The binder covers a largely helical surface of SYT1, an Arf guanine nucleotide exchange factor from Saccharomyces cerevisiae, along with parts of the adjoining loops. It is an antibody Fv, made of a heavy and a light variable domain. Every structure and every effect on binding described here comes from computation, not experiment.

Target sequence: SRRSSSIVNALSSFVNLRSSSLSSSRQQHLQQQQQLQQKLDVSLEDLPPVPAPEFSDSCKDFLIKLAPYGKFIGIILTEKDDEFKKNCLNYLLTNCFEFKNDPLDIALRKLLMFLELPKETQQIDRLIMAFSFAYYKAQKSYSKKKGIECPWSNADQVYFIAFSLLMLHTDYFNPNNKSKMTKHDFVDLVHNDKYSGGNEIPMAVLTYFYENVTAK

Starting design: VH: EVQLVQSGAEVKKPGASVKVSCKASGYKFKGNWIHWVRQAPGQGLEWIGGINPSMGTTKYRQKFQGRVTMTADTSTSTVYMELSSLRSEDTAVYYCARETKSTFAGTSPYGMDVWGQGTLVTVSS VL: DVQVTQSPSSLSASVGDRVTITCRSSQSLLFSYGYTYLSWYLHKPGKAPQLLIWEVSNRFSGVPDRFSGSGSGTDFTLTISSLQPEDFATYYCMQSLQLPYTFGQGTKVEIK

Predicted complex (target, then binder):
Amino acid sequence: SRRSSSIVNALSSFVNLRSSSLSSSRQQHLQQQQQLQQKLDVSLEDLPPVPAPEFSDSCKDFLIKLAPYGKFIGIILTEKDDEFKKNCLNYLLTNCFEFKNDPLDIALRKLLMFLELPKETQQIDRLIMAFSFAYYKAQKSYSKKKGIECPWSNADQVYFIAFSLLMLHTDYFNPNNKSKMTKHDFVDLVHNDKYSGGNEIPMAVLTYFYENVTAK
Amino acid sequence: EVQLVQSGAEVKKPGASVKVSCKASGYKFKGNWIHWVRQAPGQGLEWIGGINPSMGTTKYRQKFQGRVTMTADTSTSTVYMELSSLRSEDTAVYYCARETKSTFAGTSPYGMDVWGQGTLVTVSS
Amino acid sequence: DVQVTQSPSSLSASVGDRVTITCRSSQSLLFSYGYTYLSWYLHKPGKAPQLLIWEVSNRFSGVPDRFSGSGSGTDFTLTISSLQPEDFATYYCMQSLQLPYTFGQGTKVEIK
Repeated sequence: SRRSSSIVNALSSFVNLRSSSLSSSRQQHLQQQQQLQQKLDVSLEDLPPVPAPEFSDSCKDFLIKLAPYGKFIGIILTEKDDEFKKNCLNYLLTNCFEFKNDPLDIALRKLLMFLELPKETQQIDRLIMAFSFAYYKAQKSYSKKKGIECPWSNADQVYFIAFSLLMLHTDYFNPNNKSKMTKHDFVDLVHNDKYSGGNEIPMAVLTYFYENVTAK
Repeated sequence: EVQLVQSGAEVKKPGASVKVSCKASGYKFKGNWIHWVRQAPGQGLEWIGGINPSMGTTKYRQKFQGRVTMTADTSTSTVYMELSSLRSEDTAVYYCARETKSTFAGTSPYGMDVWGQGTLVTVSS
Repeated sequence: DVQVTQSPSSLSASVGDRVTITCRSSQSLLFSYGYTYLSWYLHKPGKAPQLLIWEVSNRFSGVPDRFSGSGSGTDFTLTISSLQPEDFATYYCMQSLQLPYTFGQGTKVEIK
């Protein structure tokens, strides 16, 4: 059916947002934010049953079938440890998001503007890991095209920083937390990491991340 | 200098509860999952569950679900494990252990780098 | 649940001997981003377990060079190249790919 007008239109707009135009109309940006906020009142259970993938579906074919589900696509693709859905998520993040010119904190905000963060920790992990791989690939490709060295060593380093930023955000903005993580605490936590290469991130960059994440 | 220090040995009767504490020092407490692992006499190591002190998220092995509760007090950098409806089979040394580096899921390839000294819990009639 | 099985359950060896302990997982511990979720621990009576090796082959800080890990997928090995008197202990492998974390049954190394 051609129907599902408002949800399908929002998902079509979401699917068509390939690059974050910083010169995008402020009015368009505000309208998109208002649409996303209105969709916060719709739960996945209120939508038609999610279609199962057919054995002949490509990732693109299945993502088209998922278009009506909008912000819930991330939750759907991470529900189980499923190789096909993982490939679809990687396809979505690689082909429908533009990360190459973005600092990590901005790219993460883009992701979460369009995809609802799952509540289950295994699903969060699958989503953020897939994001980190796509972001690293975009950054590495862009750096190679520009003839400069990629600022990231690998996708696991990206994941560690993304995890740390989300942990910081949750800690800082939790109203029940009386002992918030300070700038010094955050920088030390990340810079003392020898396992995923957090120690390779300049302290000045970590300071800017802290300031940007804790700002309103 | 990173340390996990546990509360002392406990002797309990069947049906009672026990609450073991694990105080962290020398690192940023909120940055790491804390896991609990036990070893019954003559047995190997058995994972019980874990907690992320920053998010309050807990994960428990299914056989302990409903009997175990893990909590964190960020003001004292202390994690607690409470095990209820004790049985003689719960006699074990209980360890807390820090995940070397944490993820959202509570799993990582990095292992558990710092362990508490262990707390003997004896359940006898 | 992912299960891991160690072999042997115990062994006796002399100081200076090369000791090999194997660990086999019920499924691959390799995850799609290149990490293998296998670690090794040393446990002496009356003491807490100690991390020896993380992610198959990386020695933890302060672990002597005589300890090494190898393997891939489902099959892993801990090797002690020249057994020392302080290496008398029980050794455990552990998978950390998914919860619940599971340990091998342990390998007790006794010095002759």

Binder residues carry the prefix H: (heavy) or L: (light), and target residues carry none. Numbering is sequential along each chain. Each variant is made from and compared with the baseline, the best design so far.

The first variant combines H:K101R in CDR-H3 with L:F31Y in CDR-L1. The starting design cannot be placed reliably on the target, so the old residues' contacts are unknown. Predicted binding under this pair is greatly improved, and the variant becomes the baseline. H:R101 forms a salt bridge with D156 and lies against Y159, F160 and S196, while L:Y31 only grazes D81 and R126. Arginine plausibly suits an acid flanked by aromatic rings, but the gain cannot be assigned to either substitution alone.

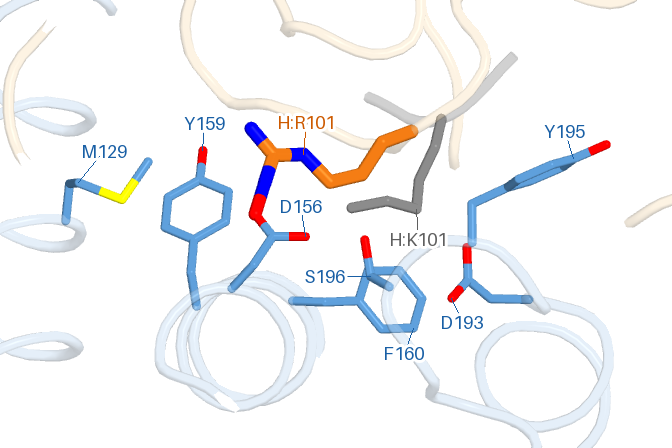
H:K101R near D156, Y159, F160 and S196, with the old side chain in gray, the new one in orange and target residues in blue. Throughout, dashed lines are the polar contacts of just the one model drawn; some don't hold up in repeat predictions, and the text doesn't count them.

The next variant pairs H:F104Y in CDR-H3 with the reversion L:Y31F. H:F104 sits among I124, D125, I128, Y159, F163 and L166, with a backbone hydrogen bond to Y159, and L:Y31 lightly touches D81 and R126. When both substitutions are applied, modelled contact with the target should weaken sharply, so the baseline stays. The variant has no dependable placement. A hydroxyl may be unwelcome in the mostly nonpolar pocket around H:104, or L:Y31 may matter more than its sparse contacts suggest.

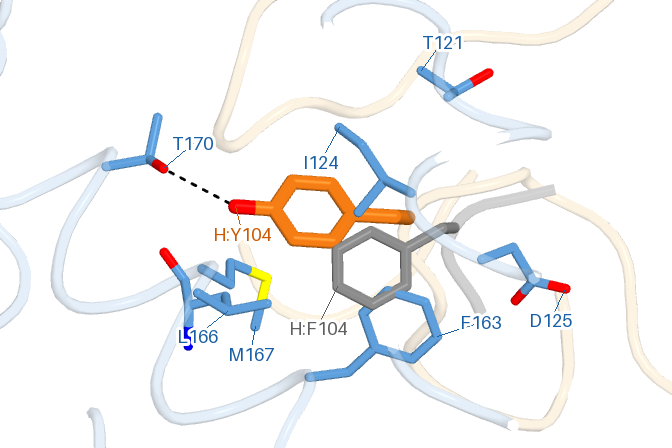
H:F104Y with I124, D125, F163, L166 and nearby target residues.

H:N32Y in CDR-H1 comes together with H:S102P in CDR-H3. H:N32 has no consistent target contact, and H:S102 rests on F160 and F163. When you put both into the binder, predicted affinity rises slightly, and both are carried forward. H:P102 keeps the same partners, H:Y32 brushes L189, and L:Y35 gains a hydrogen bond to the backbone of D156. Proline may stiffen the loop and offer the two rings a less polar surface, though its share of the gain is unknown.

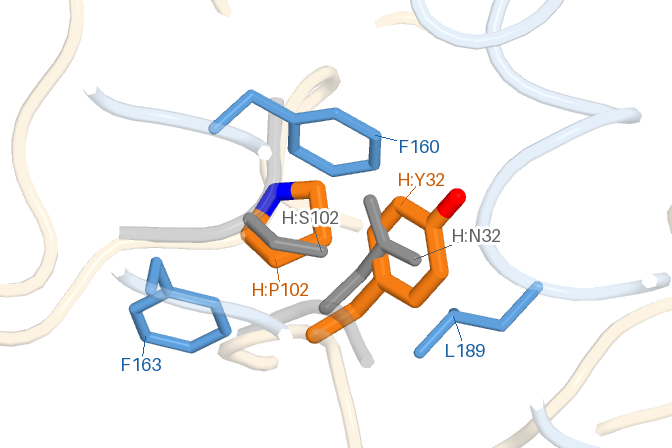
H:S102P and H:N32Y with F160, F163 and L189.

H:R101F replaces the arginine that pairs with D156 and leans on Y159 and F160. This variant is predicted to leave the binder less able to bind the target, and the arginine stays. H:F101 still meets D156, Y159 and F160 and also reaches S196, but it cannot form the salt bridge. Packing alone apparently does not replace the charge pair.

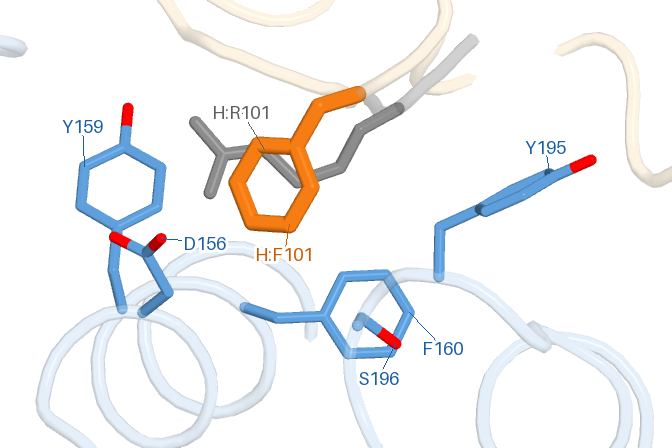
H:R101F with D156, Y159, F160 and S196.

L:W54Y changes a framework residue that lies against Y195. The expectation is that it strengthens binding, and it joins the baseline. L:Y54 also lies against Y195, while L:S32 loses contact with K86 and L:Y35 loses its hydrogen bond to D156. The smaller ring may fit more comfortably, but the contacts do not explain the gain.

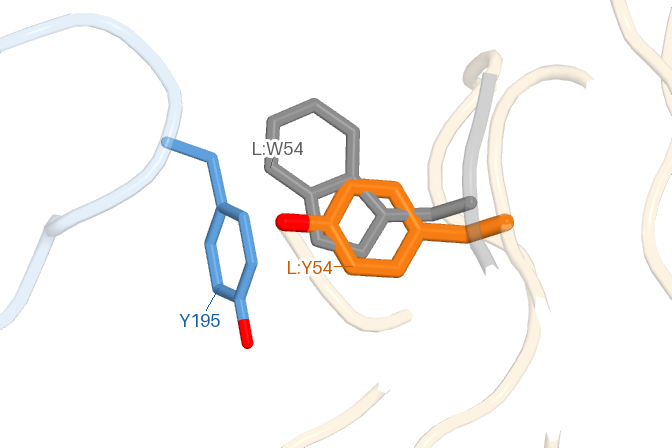
L:W54Y beside Y195.

L:L97H alters a CDR-L3 leucine with no lasting target contact. It may render the binder about as potent as the baseline in predicted binding, and it is not kept. H is a mostly uncharged side chain at neutral pH, and L:H97 only just reaches D81, so it probably gains little from that acid.

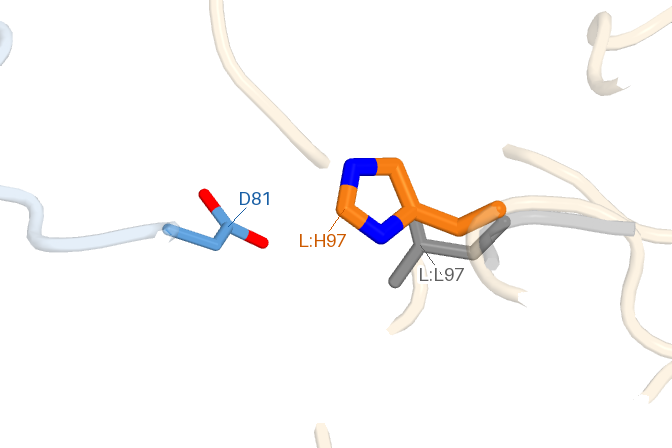
L:L97H beside D81.

H:T100W replaces a CDR-H3 threonine that touches Y195. Predicted binding under this substitution is impaired, so the threonine stays. H:W100 still touches Y195, but neighboring H:R101 trades its D156 salt bridge for a hydrogen bond to that residue's backbone and comes away from Y159. The salt bridge from H:K28 to D185 also disappears. The bulky ring seems to shift the interface at a cost that new contacts elsewhere do not repay.

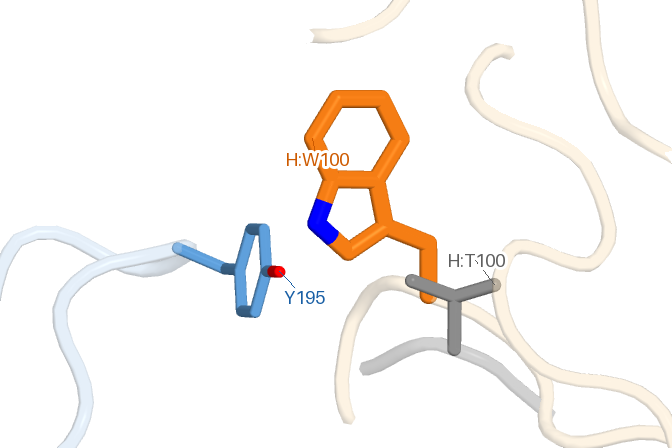
H:T100W beside Y195.

L:L97R returns to the CDR-L3 leucine that has no regular partner on the target. When it is applied, modelled contact with the target should strengthen, and the variant becomes the baseline. L:R97 forms a salt bridge with D81. Arginine likely supplies both the reach and the steady positive charge that leucine and histidine lack.

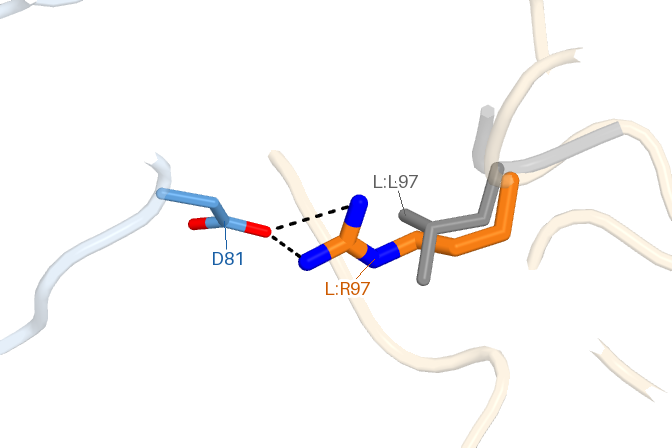
L:L97R beside D81.

H:F104M and H:A105S change adjacent CDR-H3 residues. H:F104 occupies the pocket lined by I124, I128, F163 and L166, and H:A105 touches Q122 and D125, with a backbone hydrogen bond to Q122. When you put both into the binder, predicted affinity roughly holds, and the baseline is unchanged. H:M104 keeps much of the packing and the backbone bond to Y159, reaching T121 but no longer I128. H:S105 adds a hydrogen bond to D125. A flexible nonpolar side chain appears able to stand in for the ring, although the two effects could be offsetting each other.

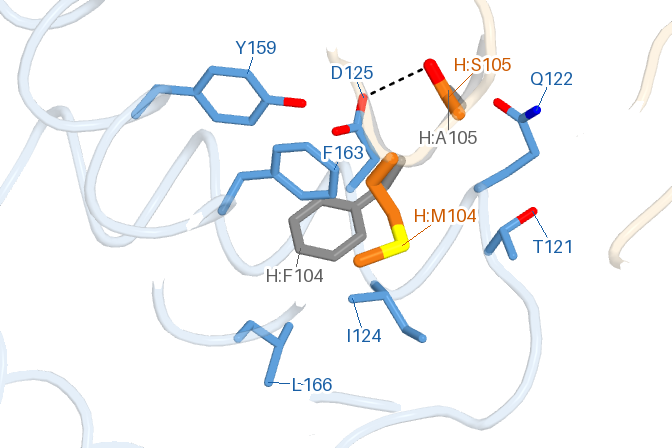
H:F104M and H:A105S with T121, Q122, I124, D125, Y159, F163 and L166.

H:F104K and H:A105N replace the same pair, the phenylalanine in the pocket and the alanine against Q122 and D125. This variant is predicted to leave the binder far less able to bind the target, and neither substitution is kept. No reliable arrangement of the complex emerges, so the new contacts cannot be read. Burying a lysine's charge among nonpolar residues is a likely cost, but the asparagine may also contribute.

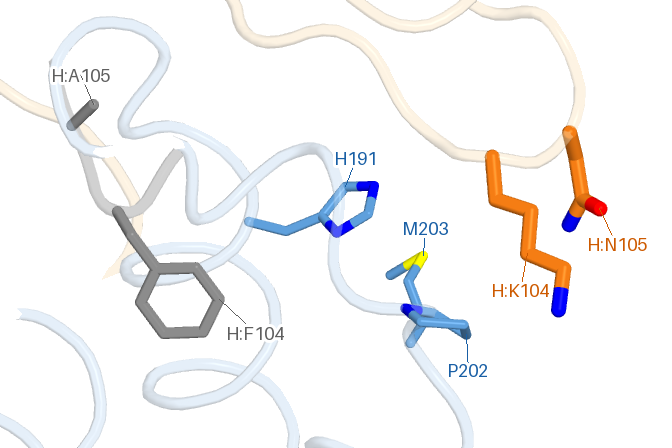
H:F104K and H:A105N, with the old binder laid onto the new pose, near H191, P202 and M203.

Another variant combines H:M55W in CDR-H2, H:A105G in CDR-H3 and L:S32Y in CDR-L1. H:M55 touches T121, H:A105 touches Q122 and D125, and L:S32 touches M129. The computed estimate is that the set strengthens binding, and all three are carried forward. H:W55 lies against I7, F163 and M167 and hydrogen bonds to T170. L:Y32 spreads over K86, R126 and M129, and both H:G105 and H:F104 make backbone hydrogen bonds to D125. The larger rings may cover more surface while glycine lets the loop settle, but no variant separates these effects.

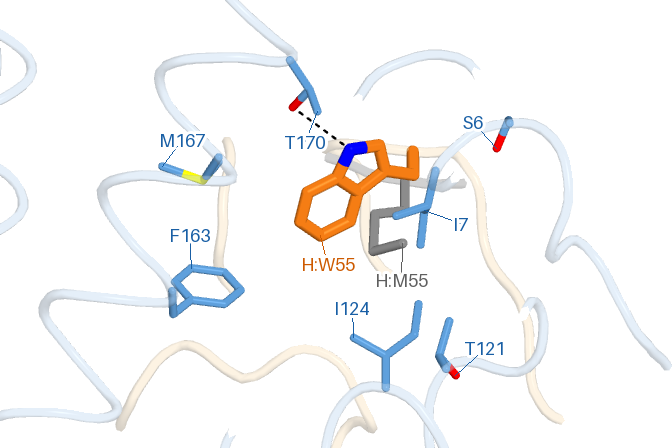
H:M55W with I7, T121, F163, M167 and T170.

H:S54L replaces a CDR-H2 serine that skims M167. It may leave the binder, relative to the baseline, about equally potent in predicted binding, and the serine stays. H:L54 rests on M167 and D171, but adjacent H:W55 loses its contact with I7 and its hydrogen bond to T170. The gains and losses plausibly cancel.

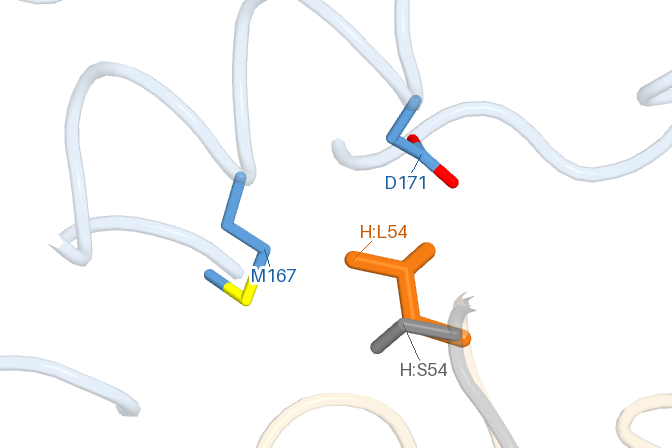
H:S54L with M167 and D171.

H:K30V and H:G31L in CDR-H1 come with L:L99E in CDR-L3. H:K30 forms a salt bridge with D171 and a hydrogen bond to N177. H:G31 has only glancing contact with F163 and M167, as does L:L99 with Q122. Predicted binding under these substitutions is roughly preserved, and none is adopted. H:L31 meets M167 and L189, and L:E99 hydrogen bonds to Q122, but H:V30 has no stable partner and the salt bridge from H:K28 to D185 is lost. The new contacts seem to do no more than offset the lost ones.

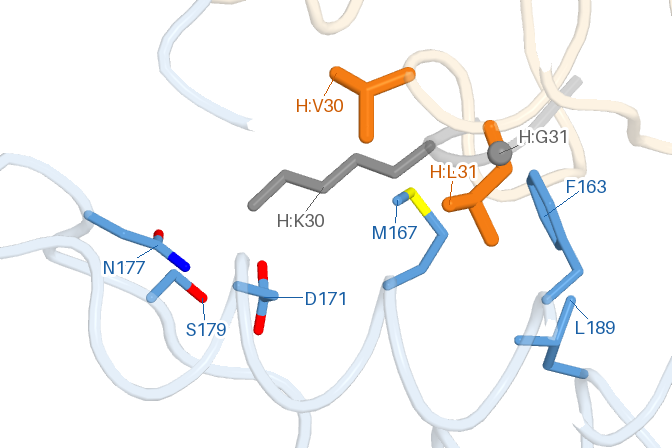
H:K30V and H:G31L with F163, M167, D171, N177 and L189.

H:F104I changes only the pocket phenylalanine, which contacts I124, D125, I128, Y159, F163 and L166. The expectation is that it leaves binding about unchanged, and the baseline stays. H:I104 still nestles against I124, D125, I128 and F163 and keeps the backbone bond to Y159, though not the one to D125. Elsewhere, H:T58 gains a hydrogen bond to R3 and H:K59 one to Q122. Together with the methionine variant, this suggests that nonpolar bulk matters more here than an aromatic ring.

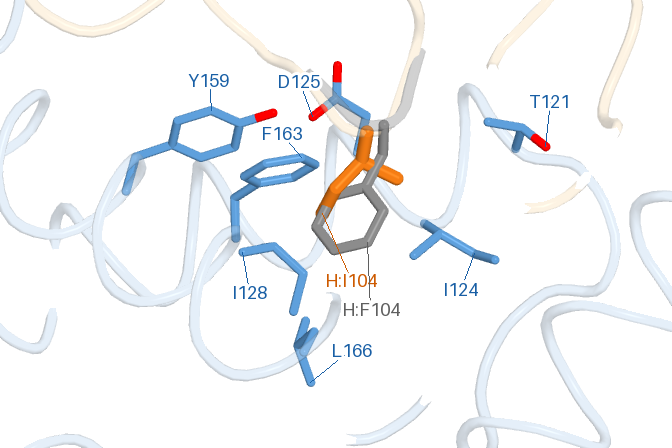
H:F104I with I124, D125, I128, Y159, F163 and L166.

The best design overall is the variant that introduces H:M55W, H:A105G and L:S32Y, and it also carries H:N32Y, H:K101R, H:S102P, L:F31Y, L:W54Y and L:L97R. Its predicted binding is far better than that of the starting design, and its interface is modelled with confidence.

Final design: VH: EVQLVQSGAEVKKPGASVKVSCKASGYKFKGYWIHWVRQAPGQGLEWIGGINPSWGTTKYRQKFQGRVTMTADTSTSTVYMELSSLRSEDTAVYYCARETRPTFGGTSPYGMDVWGQGTLVTVSS VL: DVQVTQSPSSLSASVGDRVTITCRSSQSLLYYYGYTYLSWYLHKPGKAPQLLIYEVSNRFSGVPDRFSGSGSGTDFTLTISSLQPEDFATYYCMQSRQLPYTFGQGTKVEIK

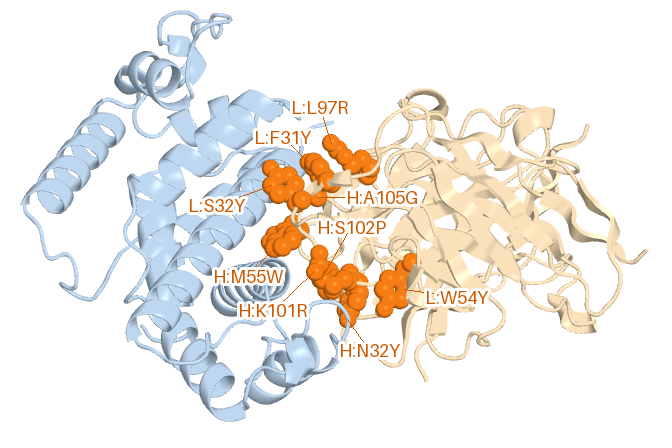
The whole final complex, with the target in pale blue, the binder in pale orange and side chains that differ from the start as orange spheres.

On this surface, the predictions favor a nonpolar center surrounded by charge pairs. At the center, H:104 needs a hydrophobic side chain for the pocket formed by I124, I128, F163 and L166. Phenylalanine and isoleucine serve about equally, as does methionine alongside H:S105. Around it, arginine is favored at H:101 for D156 and at L:97 for D81. H:K28, H:K30 and H:K59 pair with D185, D171 and E120, although none of these lysines is tested alone. Against Y195, the predictions prefer threonine at H:100 and tyrosine at L:54 to tryptophan at either position.

Other preferences rest on combined substitutions: proline at H:102 against F160 and F163, tryptophan at H:55 over F163 and M167, glycine at H:105 beside D125, and tyrosines at H:32, L:31 and L:32. The predictions argue against giving up the D156 salt bridge, whether directly or by crowding the neighboring position. Less certainly, they disfavor a charge or hydroxyl at H:104 and the loss of the hydroxyl at L:31. Extra packing appears to bring no predicted benefit when it costs existing hydrogen bonds or salt bridges.